# Design review: a helical minibinder against bacterial Killer protein

The starting design was a 67-residue minibinder that laid two helices against the bacterial Killer protein. All structures and binding outcomes here were predicted by computation, and none was measured.

Target sequence: MIKSFKHKGLKQLFEKGITSGVLAQDAERINDRLQAIDAANEIGELNRQIYKLHPLKGDREGYWSITVRANWRITFQFINGDAYILNYEDYH

Starting design: MKELEEEKEFLKKIVEMMEEAFREAYKKSKELSDETERYFDYHLEIKIILKRRIRQLERLIEELRKQ

Modelled complex:
């Protein structure tokens, strides 16, 4: 279950359906991925080919990334079926 | 009200059974076949639908409790 957000646009989209904090073309894909993260009980459930799920390293240990489009991804900490600190990032 | 609560609890049991089945399948999955990947995709999609219905039932029960 999603417990917290770093990115306000994700929070507004997930909690209220408000799309103004994300690109309109990406809103449906982002919301679909947010629903999946909220429903997952184990990280392996997010291991879908289109998500390109992978762990982050270094000072982001314990965080995961799933791809939305191109270099844009949702990052989050996943502990015991709960997701924290959801962020939406452009990876270069 | 009793019928809504019974549906909610039954769906929660189905979700628990799905999560147990996924855990066992994932442990035994050494190399993914097309069928295994399809199972994993459907598992998540179906669980999303069930959890949405559970939340809907929770809202309905709460509204009825206020009456």
């Amino acid at each position: 279950m999603i417990k917290s957000f770093k990115h306000k646009g994700l929070k507004q989209l997930f909690e209220k359906g408000i799309t103004s904090g994300v690109l309109a073309q990406d809103a449906e894909r982002i919301n679909d991925r947010l629903q999946a993260i909220d429903a997952a009980n184990e990280i392996g459930e997010l291991n879908r080919q289109i998500y390109k799920l992978h762990p982050l390293k270094g000072d982001r240990e314990g965080y995961w990334s799933i791809t939305v489009r191109a270099n844009w991804r949702i990052t989050f900490q996943f502990i015991n079926g709960d997701a924290y600190i959801l962020n939406y990032e452009d990876y270069h | 009200m009793k019928e809504l609560e019974e549906e909610k609890e039954f769906l929660k049991k189905i979700v628990e059974m799905m999560e147990e089945a996924f855990r066992e399948a994932y442990k035994k999955s050494k190399e993914l076949s097309d069928e295994t990947e399809r199972y994993f995709d459907y598992h998540l999609e179906i669980k999303i639908i069930l959890k949405r219905r559970i939340r809907q039932l929770e809202r309905l029960i709460e509204e009825l409790r206020k009456q």

On binder helix 1, E19, F22, R23 and Y26 covered the target from the loop residue N41 to E45. Helix 2 rested L44, I48 and K51 on a target helix bearing Q35, A36 and A39, amid salt bridges to target D38, E45 and R48. Each candidate was made from, and compared with, the best design so far, called the incumbent.

## 1. F22Y/R23F/Y26R/L44F

When F22Y/R23F/Y26R/L44F was introduced, predicted binding improved, and this candidate became the incumbent. Binder L44 had touched only target A36, whereas the larger F44 also covered A39, A40 and E45, plausibly because small alanines leave room for a ring. Binder R26 took over from R23 in pairing with target E42, which also hydrogen-bonded to binder Y22. No mutation could be credited alone.

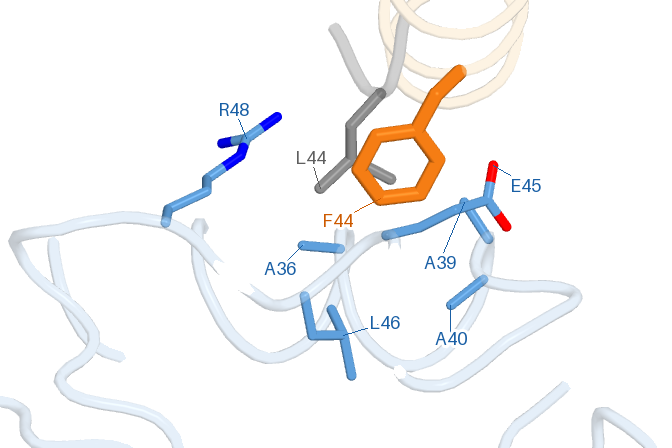
L44F beside target A36, A39, A40 and E45, with the old side chain gray, the new one orange and target residues blue. Dashes in these pictures mark polar contacts in a single prediction; the text follows the consensus of the predictions, so the two can differ.

## 2. R26A

R26A made the binder bind far worse in the prediction and was dropped. Alanine could not replace arginine's salt bridge to target E42, and no reliable placement remained, suggesting that this pair helped anchor the incumbent.

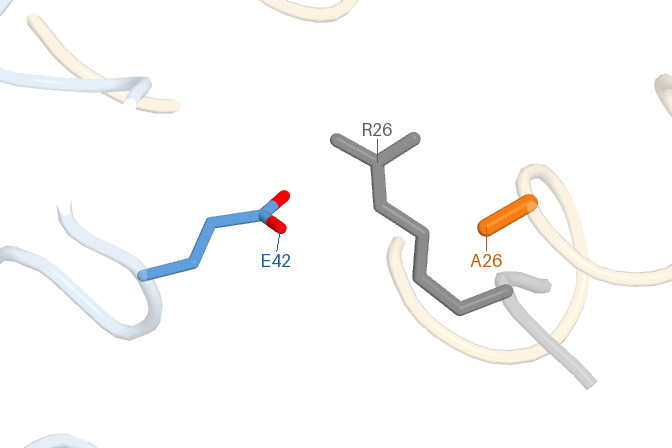
R26A beside target E42.

## 3. E45Y/I48Y/R52P

The outcome of E45Y/I48Y/R52P was a large loss of predicted binding, so the incumbent stayed. The old residues had met target R48, A36 and D32, respectively, and the candidate could not be placed dependably. Proline may have disrupted helix 2, though its effect was not isolated.

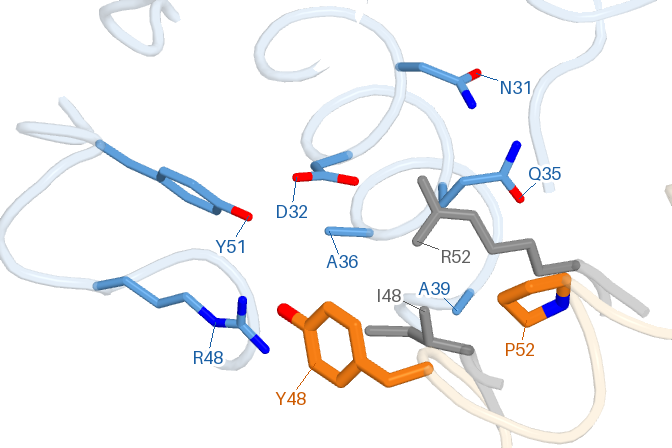
I48Y and R52P laid onto the earlier pose, near target D32, Q35 and A36.

## 4. F23H/R26Y/R55M

Following F23H/R26Y/R55M, the binder was predicted to bind much more weakly and was set aside. Its position became uncertain. The two arginines had paired with target E42 and D38, so removing positive charge opposite these acids was a plausible cause.

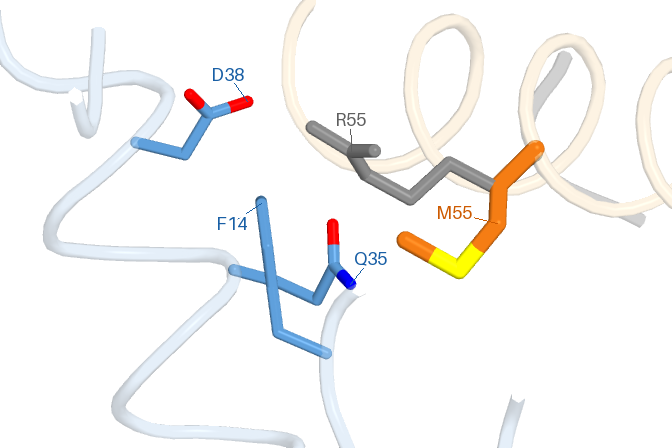
R55M beside target F14, Q35 and D38.

## 5. E19R

When E19R entered the incumbent, modelled binding declined, and glutamate was retained. Arginine lay against target N41 without the hydrogen bond that glutamate had made. That loss may have outweighed a new salt bridge from binder K47 to target E45.

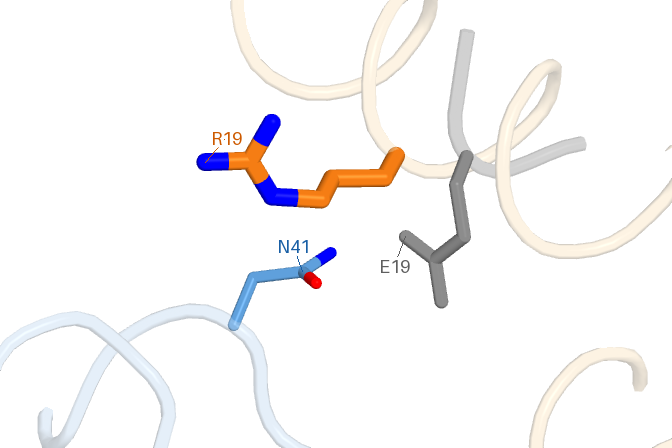
E19R beside target N41.

## 6. R59F

R59F made the computed binding worse and was not kept. Phenylalanine preserved contact with target K16 but could not donate arginine's hydrogen bond to the backbone of target F14, a loss that apparently went uncompensated.

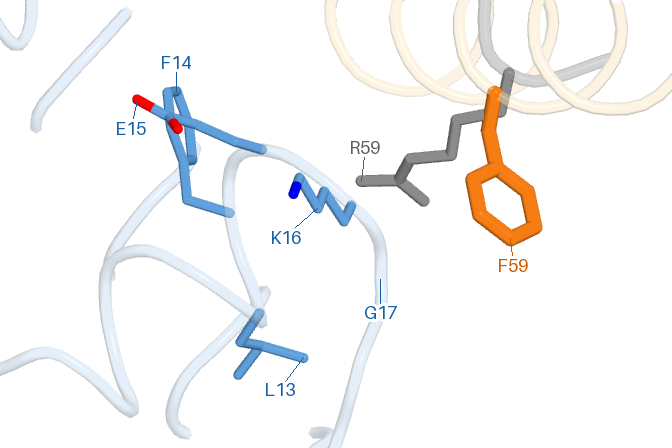
R59F beside target F14 and K16.

## 7. E19Y/F23Q/R52H

The result of E19Y/F23Q/R52H was a loss of predicted binding, leaving the incumbent in place. Binder Y19 hydrogen-bonded to target E42, which binder Q23 only grazed, and binder H52 leaned on target Q35. Salt bridges to target D32, D38 and E42 disappeared, perhaps costing more than the new contacts returned.

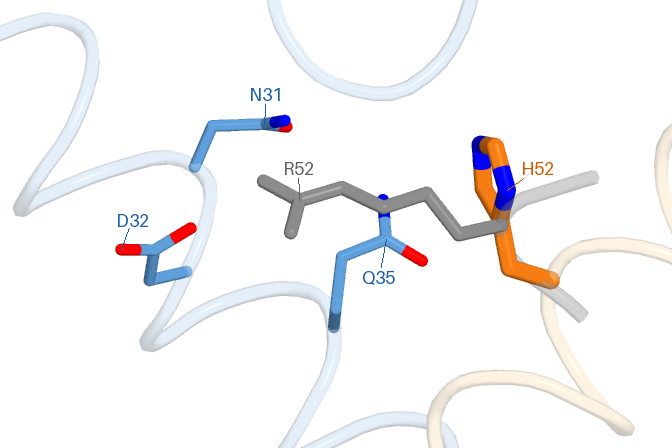
R52H beside target N31, D32 and Q35.

## 8. E19A/R52L/R55T/R59Y

After E19A/R52L/R55T/R59Y, expected binding was far weaker, and the candidate was discarded. The replaced residues had hydrogen-bonded to target N41 and F14 and paired with target D32 and D38. Losing so many polar partners together may explain why no trustworthy complex emerged.

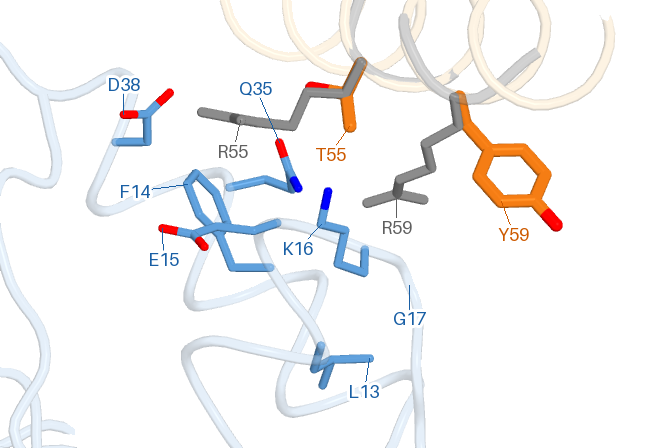
R59Y and R55T laid onto the earlier pose, near target F14, K16 and D38.

## 9. I48W

When I48W was introduced, predicted binding fell sharply, so isoleucine stayed. It had sat against target A36, whereas the tryptophan candidate found no convincing fit. The indole was probably too bulky for this spot between helices.

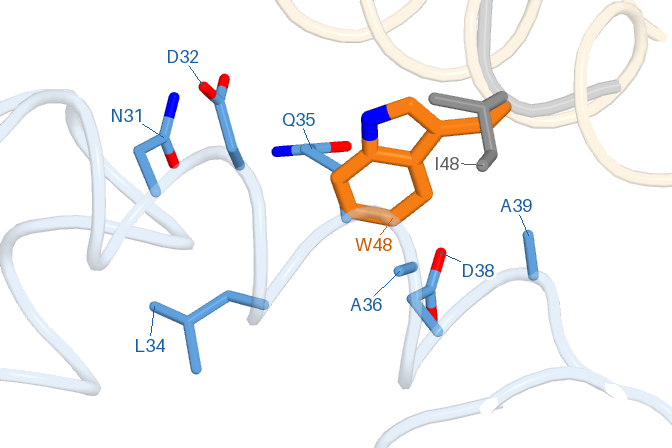
I48W laid onto the earlier pose, near target Q35, A36 and A39.

## 10. E19H/Y22K/E45Y

E19H/Y22K/E45Y made modelled binding far worse and was rejected. Binder H19 lost the hydrogen bond to target N41, Y45 lost the salt bridge to target R48, and K51 lost its bonds to target D38. New salt bridges, including binder K22 to target E45, apparently did not make up for them.

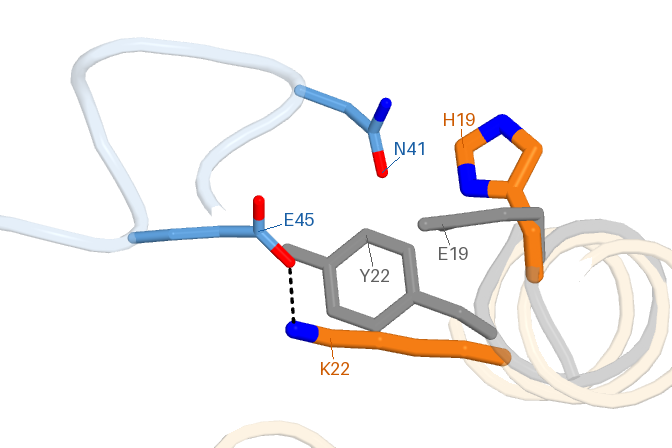
Y22K and E19H near target N41 and E45, with the old binder laid onto the new pose.

## 11. F23T/F44A/R59L

The outcome of F23T/F44A/R59L was a steep loss of computed binding, and the incumbent stood. No clear binding position remained. Alanine could hardly cover target A36, A39 and A40 as binder F44 had, although the other mutations may have contributed.

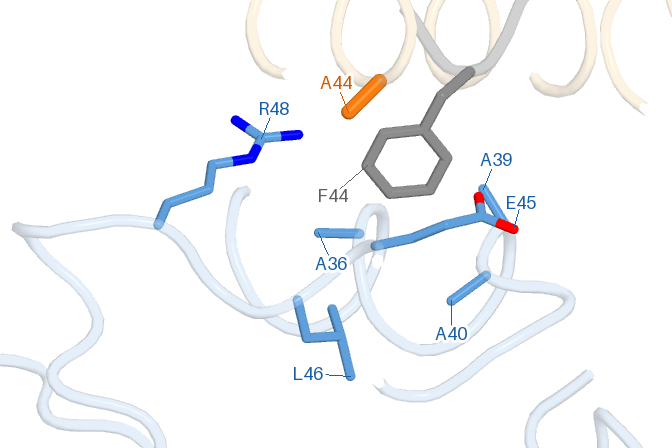
F44A beside target A36, A39, A40 and E45.

## 12. E37K/R55Q/R59I

Following E37K/R55Q/R59I, the binder was predicted to bind more strongly and became the incumbent. Binder Q55 traded a salt bridge with target D38 for hydrogen bonds to target N31 and the backbone of L13 and F14. Binder I59 lay against target K16 and G17, while position 37 still made no lasting contact. The glutamine amide may have offset the backbone bond lost with binder R59, but the effects were not separated.

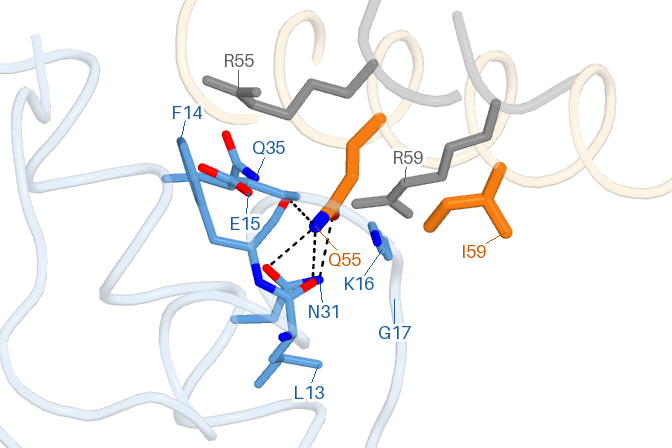
R55Q and R59I beside target L13, F14, K16, G17 and N31.

## 13. E58K

When E58K was added, predicted binding improved, and the mutation was carried forward. Glutamate had made no steady contact, and lysine only brushed target E15, so contacts explained little. Reversing the charge near an acidic residue may have helped.

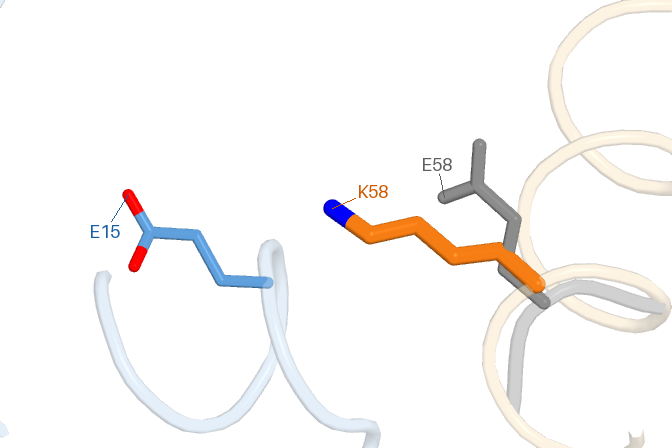
E58K beside target E15.

## 14. E19D/A25I/R52K

E19D/A25I/R52K made expected binding much worse and was dropped. Binder E19 had hydrogen-bonded to target N41, R52 had paired with target E28 and D32, and A25 had no regular target partner. Without a reliable complex, the cause remained unclear.

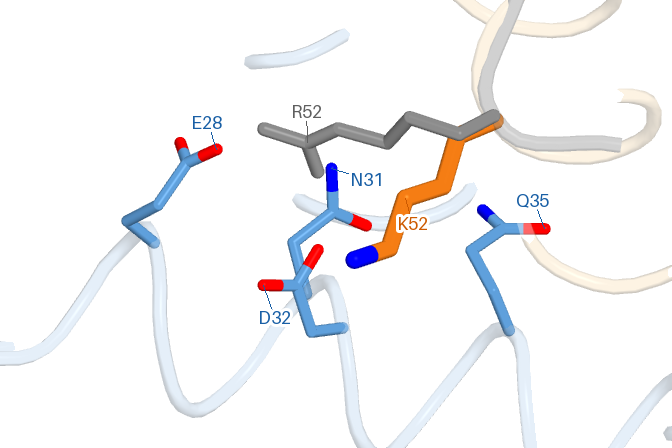
R52K laid onto the earlier pose, near target E28 and D32.

## 15. I48W/R52N/I59Y

The result of I48W/R52N/I59Y was a large loss of predicted binding, and the incumbent remained. The candidate's placement was unresolved, as with I48W alone. Crowding near target Q35 and A36 could have sufficed, though asparagine also removed the charge facing target E28 and D32.

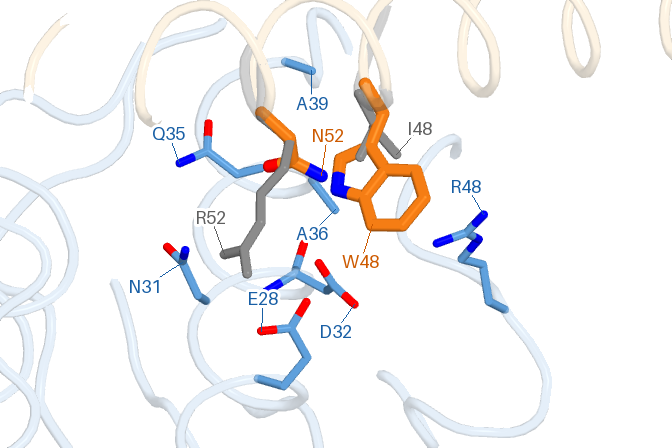
I48W and R52N laid onto the earlier pose, near target E28, D32, Q35 and A36.

## 16. F23Y/F44K/I59V

After F23Y/F44K/I59V, modelled binding was far weaker, and the candidate was set aside. No dependable arrangement emerged. Swapping a ring for a charged side chain over target A36, A39 and A40 seemed the likeliest cause, since the other mutations were conservative.

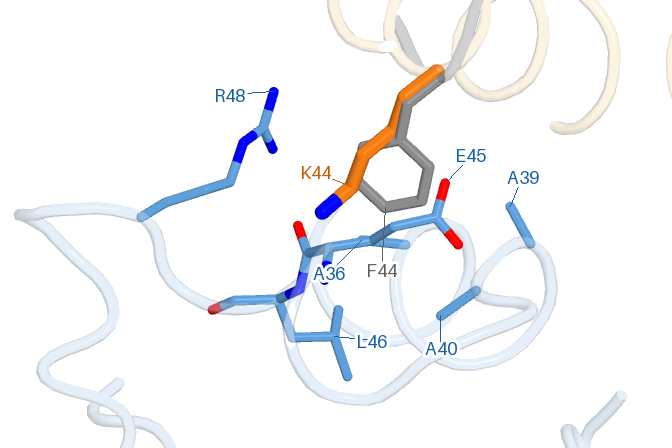
F44K laid onto the earlier pose, near target A36, A39 and A40.

## 17. F44W/E45H/I48V/R52E

When F44W/E45H/I48V/R52E was introduced, computed binding dropped steeply, so none was kept. The mutations resized both side chains on target A36, removed an acid paired with target R48, and put one where it could repel target E28 and D32. Any of these might explain the uncertain placement that followed.

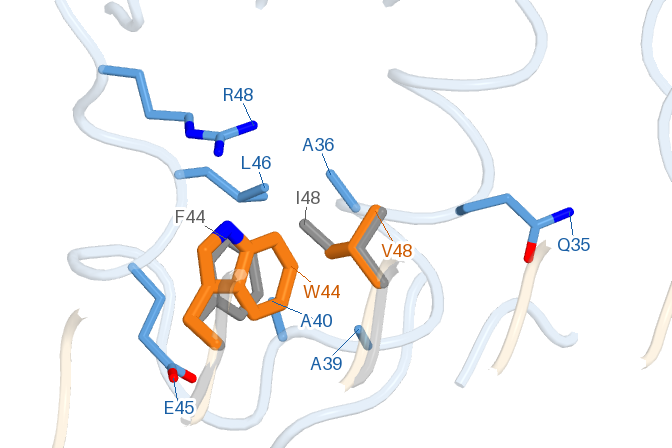
F44W and I48V laid onto the earlier pose, near target Q35, A36 and A39.

## 18. Y22Q/E45D/R52L

Y22Q/E45D/R52L left predicted binding about the same, and the incumbent was retained. Binder Q22 hydrogen-bonded to target E45 instead of E42, and binder D45 kept the salt bridge to target R48. Binder L52 gave up target E28 and D32 but rested on Q35, suggesting that those charge pairs were replaceable in this combination.

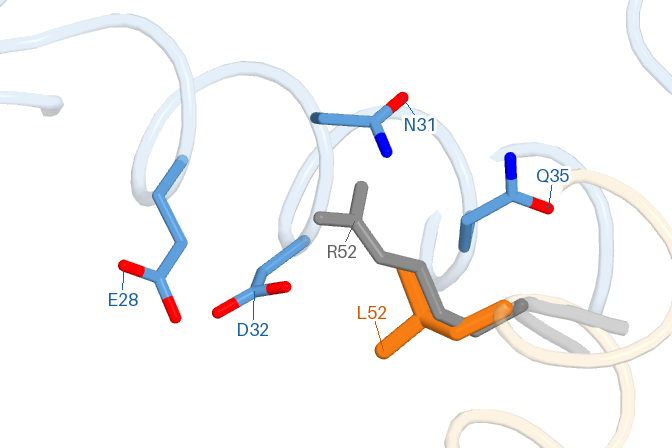
R52L beside target E28, D32 and Q35.

## 19. F10A/E19D/R52K

The outcome of F10A/E19D/R52K was a gain in predicted binding, giving a new incumbent. Binder D19 kept the hydrogen bond to target N41, while K52 paired with target D32, no longer E28, and touched target Q35. Binder position 10 had no steady contact before or after, and the contacts did not clearly explain the gain. Candidate 14 shared E19D/R52K, so the contrast pointed to harm from A25I, benefit from F10A, or both, perhaps through the binder's own packing.

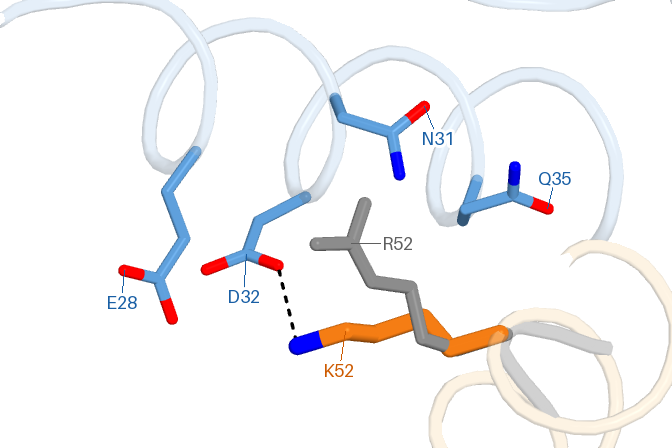
R52K beside target E28, N31, D32 and Q35.

## The resulting design

Candidate 19 was the best overall, with a confidently modelled interface and far better predicted binding than the start. It combined the mutations of candidates 1, 12, 13 and 19.

Final design: MKELEEEKEALKKIVEMMDEAYFEARKKSKELSDETKRYFDYHFEIKIILKKRIQQLKILIEELRKQ

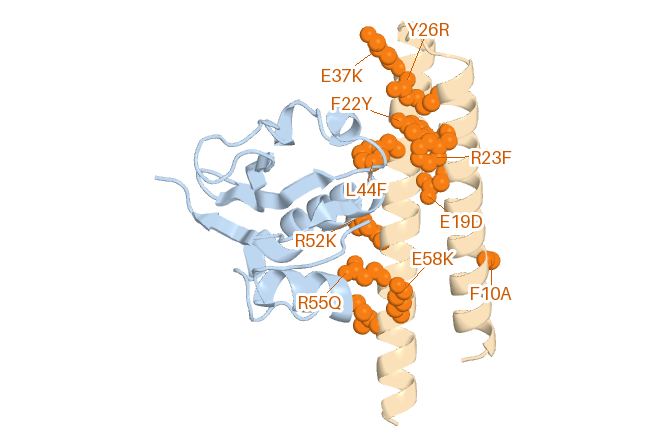
The final complex, with the target pale blue, the binder pale orange and side chains that differ from the start as orange spheres.

## What the predictions favored

The predictions favored a hydrophobic center, with binder F44 over target A36, A39, A40, E45 and L46, and the moderately sized binder I48 against target A36. Around it they favored complementary charges: binder R26 for target E42, K51 for target D38, and an acid at binder position 45 for target R48. Binder K52 paired with target D32, although leucine was tolerated there in one combination.

Hydrogen bonds completed the interface, from binder D19 to target N41, Y22 to target E42, K47 to the backbone of target A39, and Q55 to target N31, Q35 and the L13 and F14 backbone. Binder F23 and I59 added packing against target N41 and K16, respectively.

The clearest mutations to avoid were R26A and I48W, followed by E19R and R59F, each disfavored alone. Replacing binder F44 with alanine, lysine or tryptophan, removing the acid at position 45, or putting proline or glutamate at position 52 also accompanied large predicted losses, but these were tested only alongside other mutations.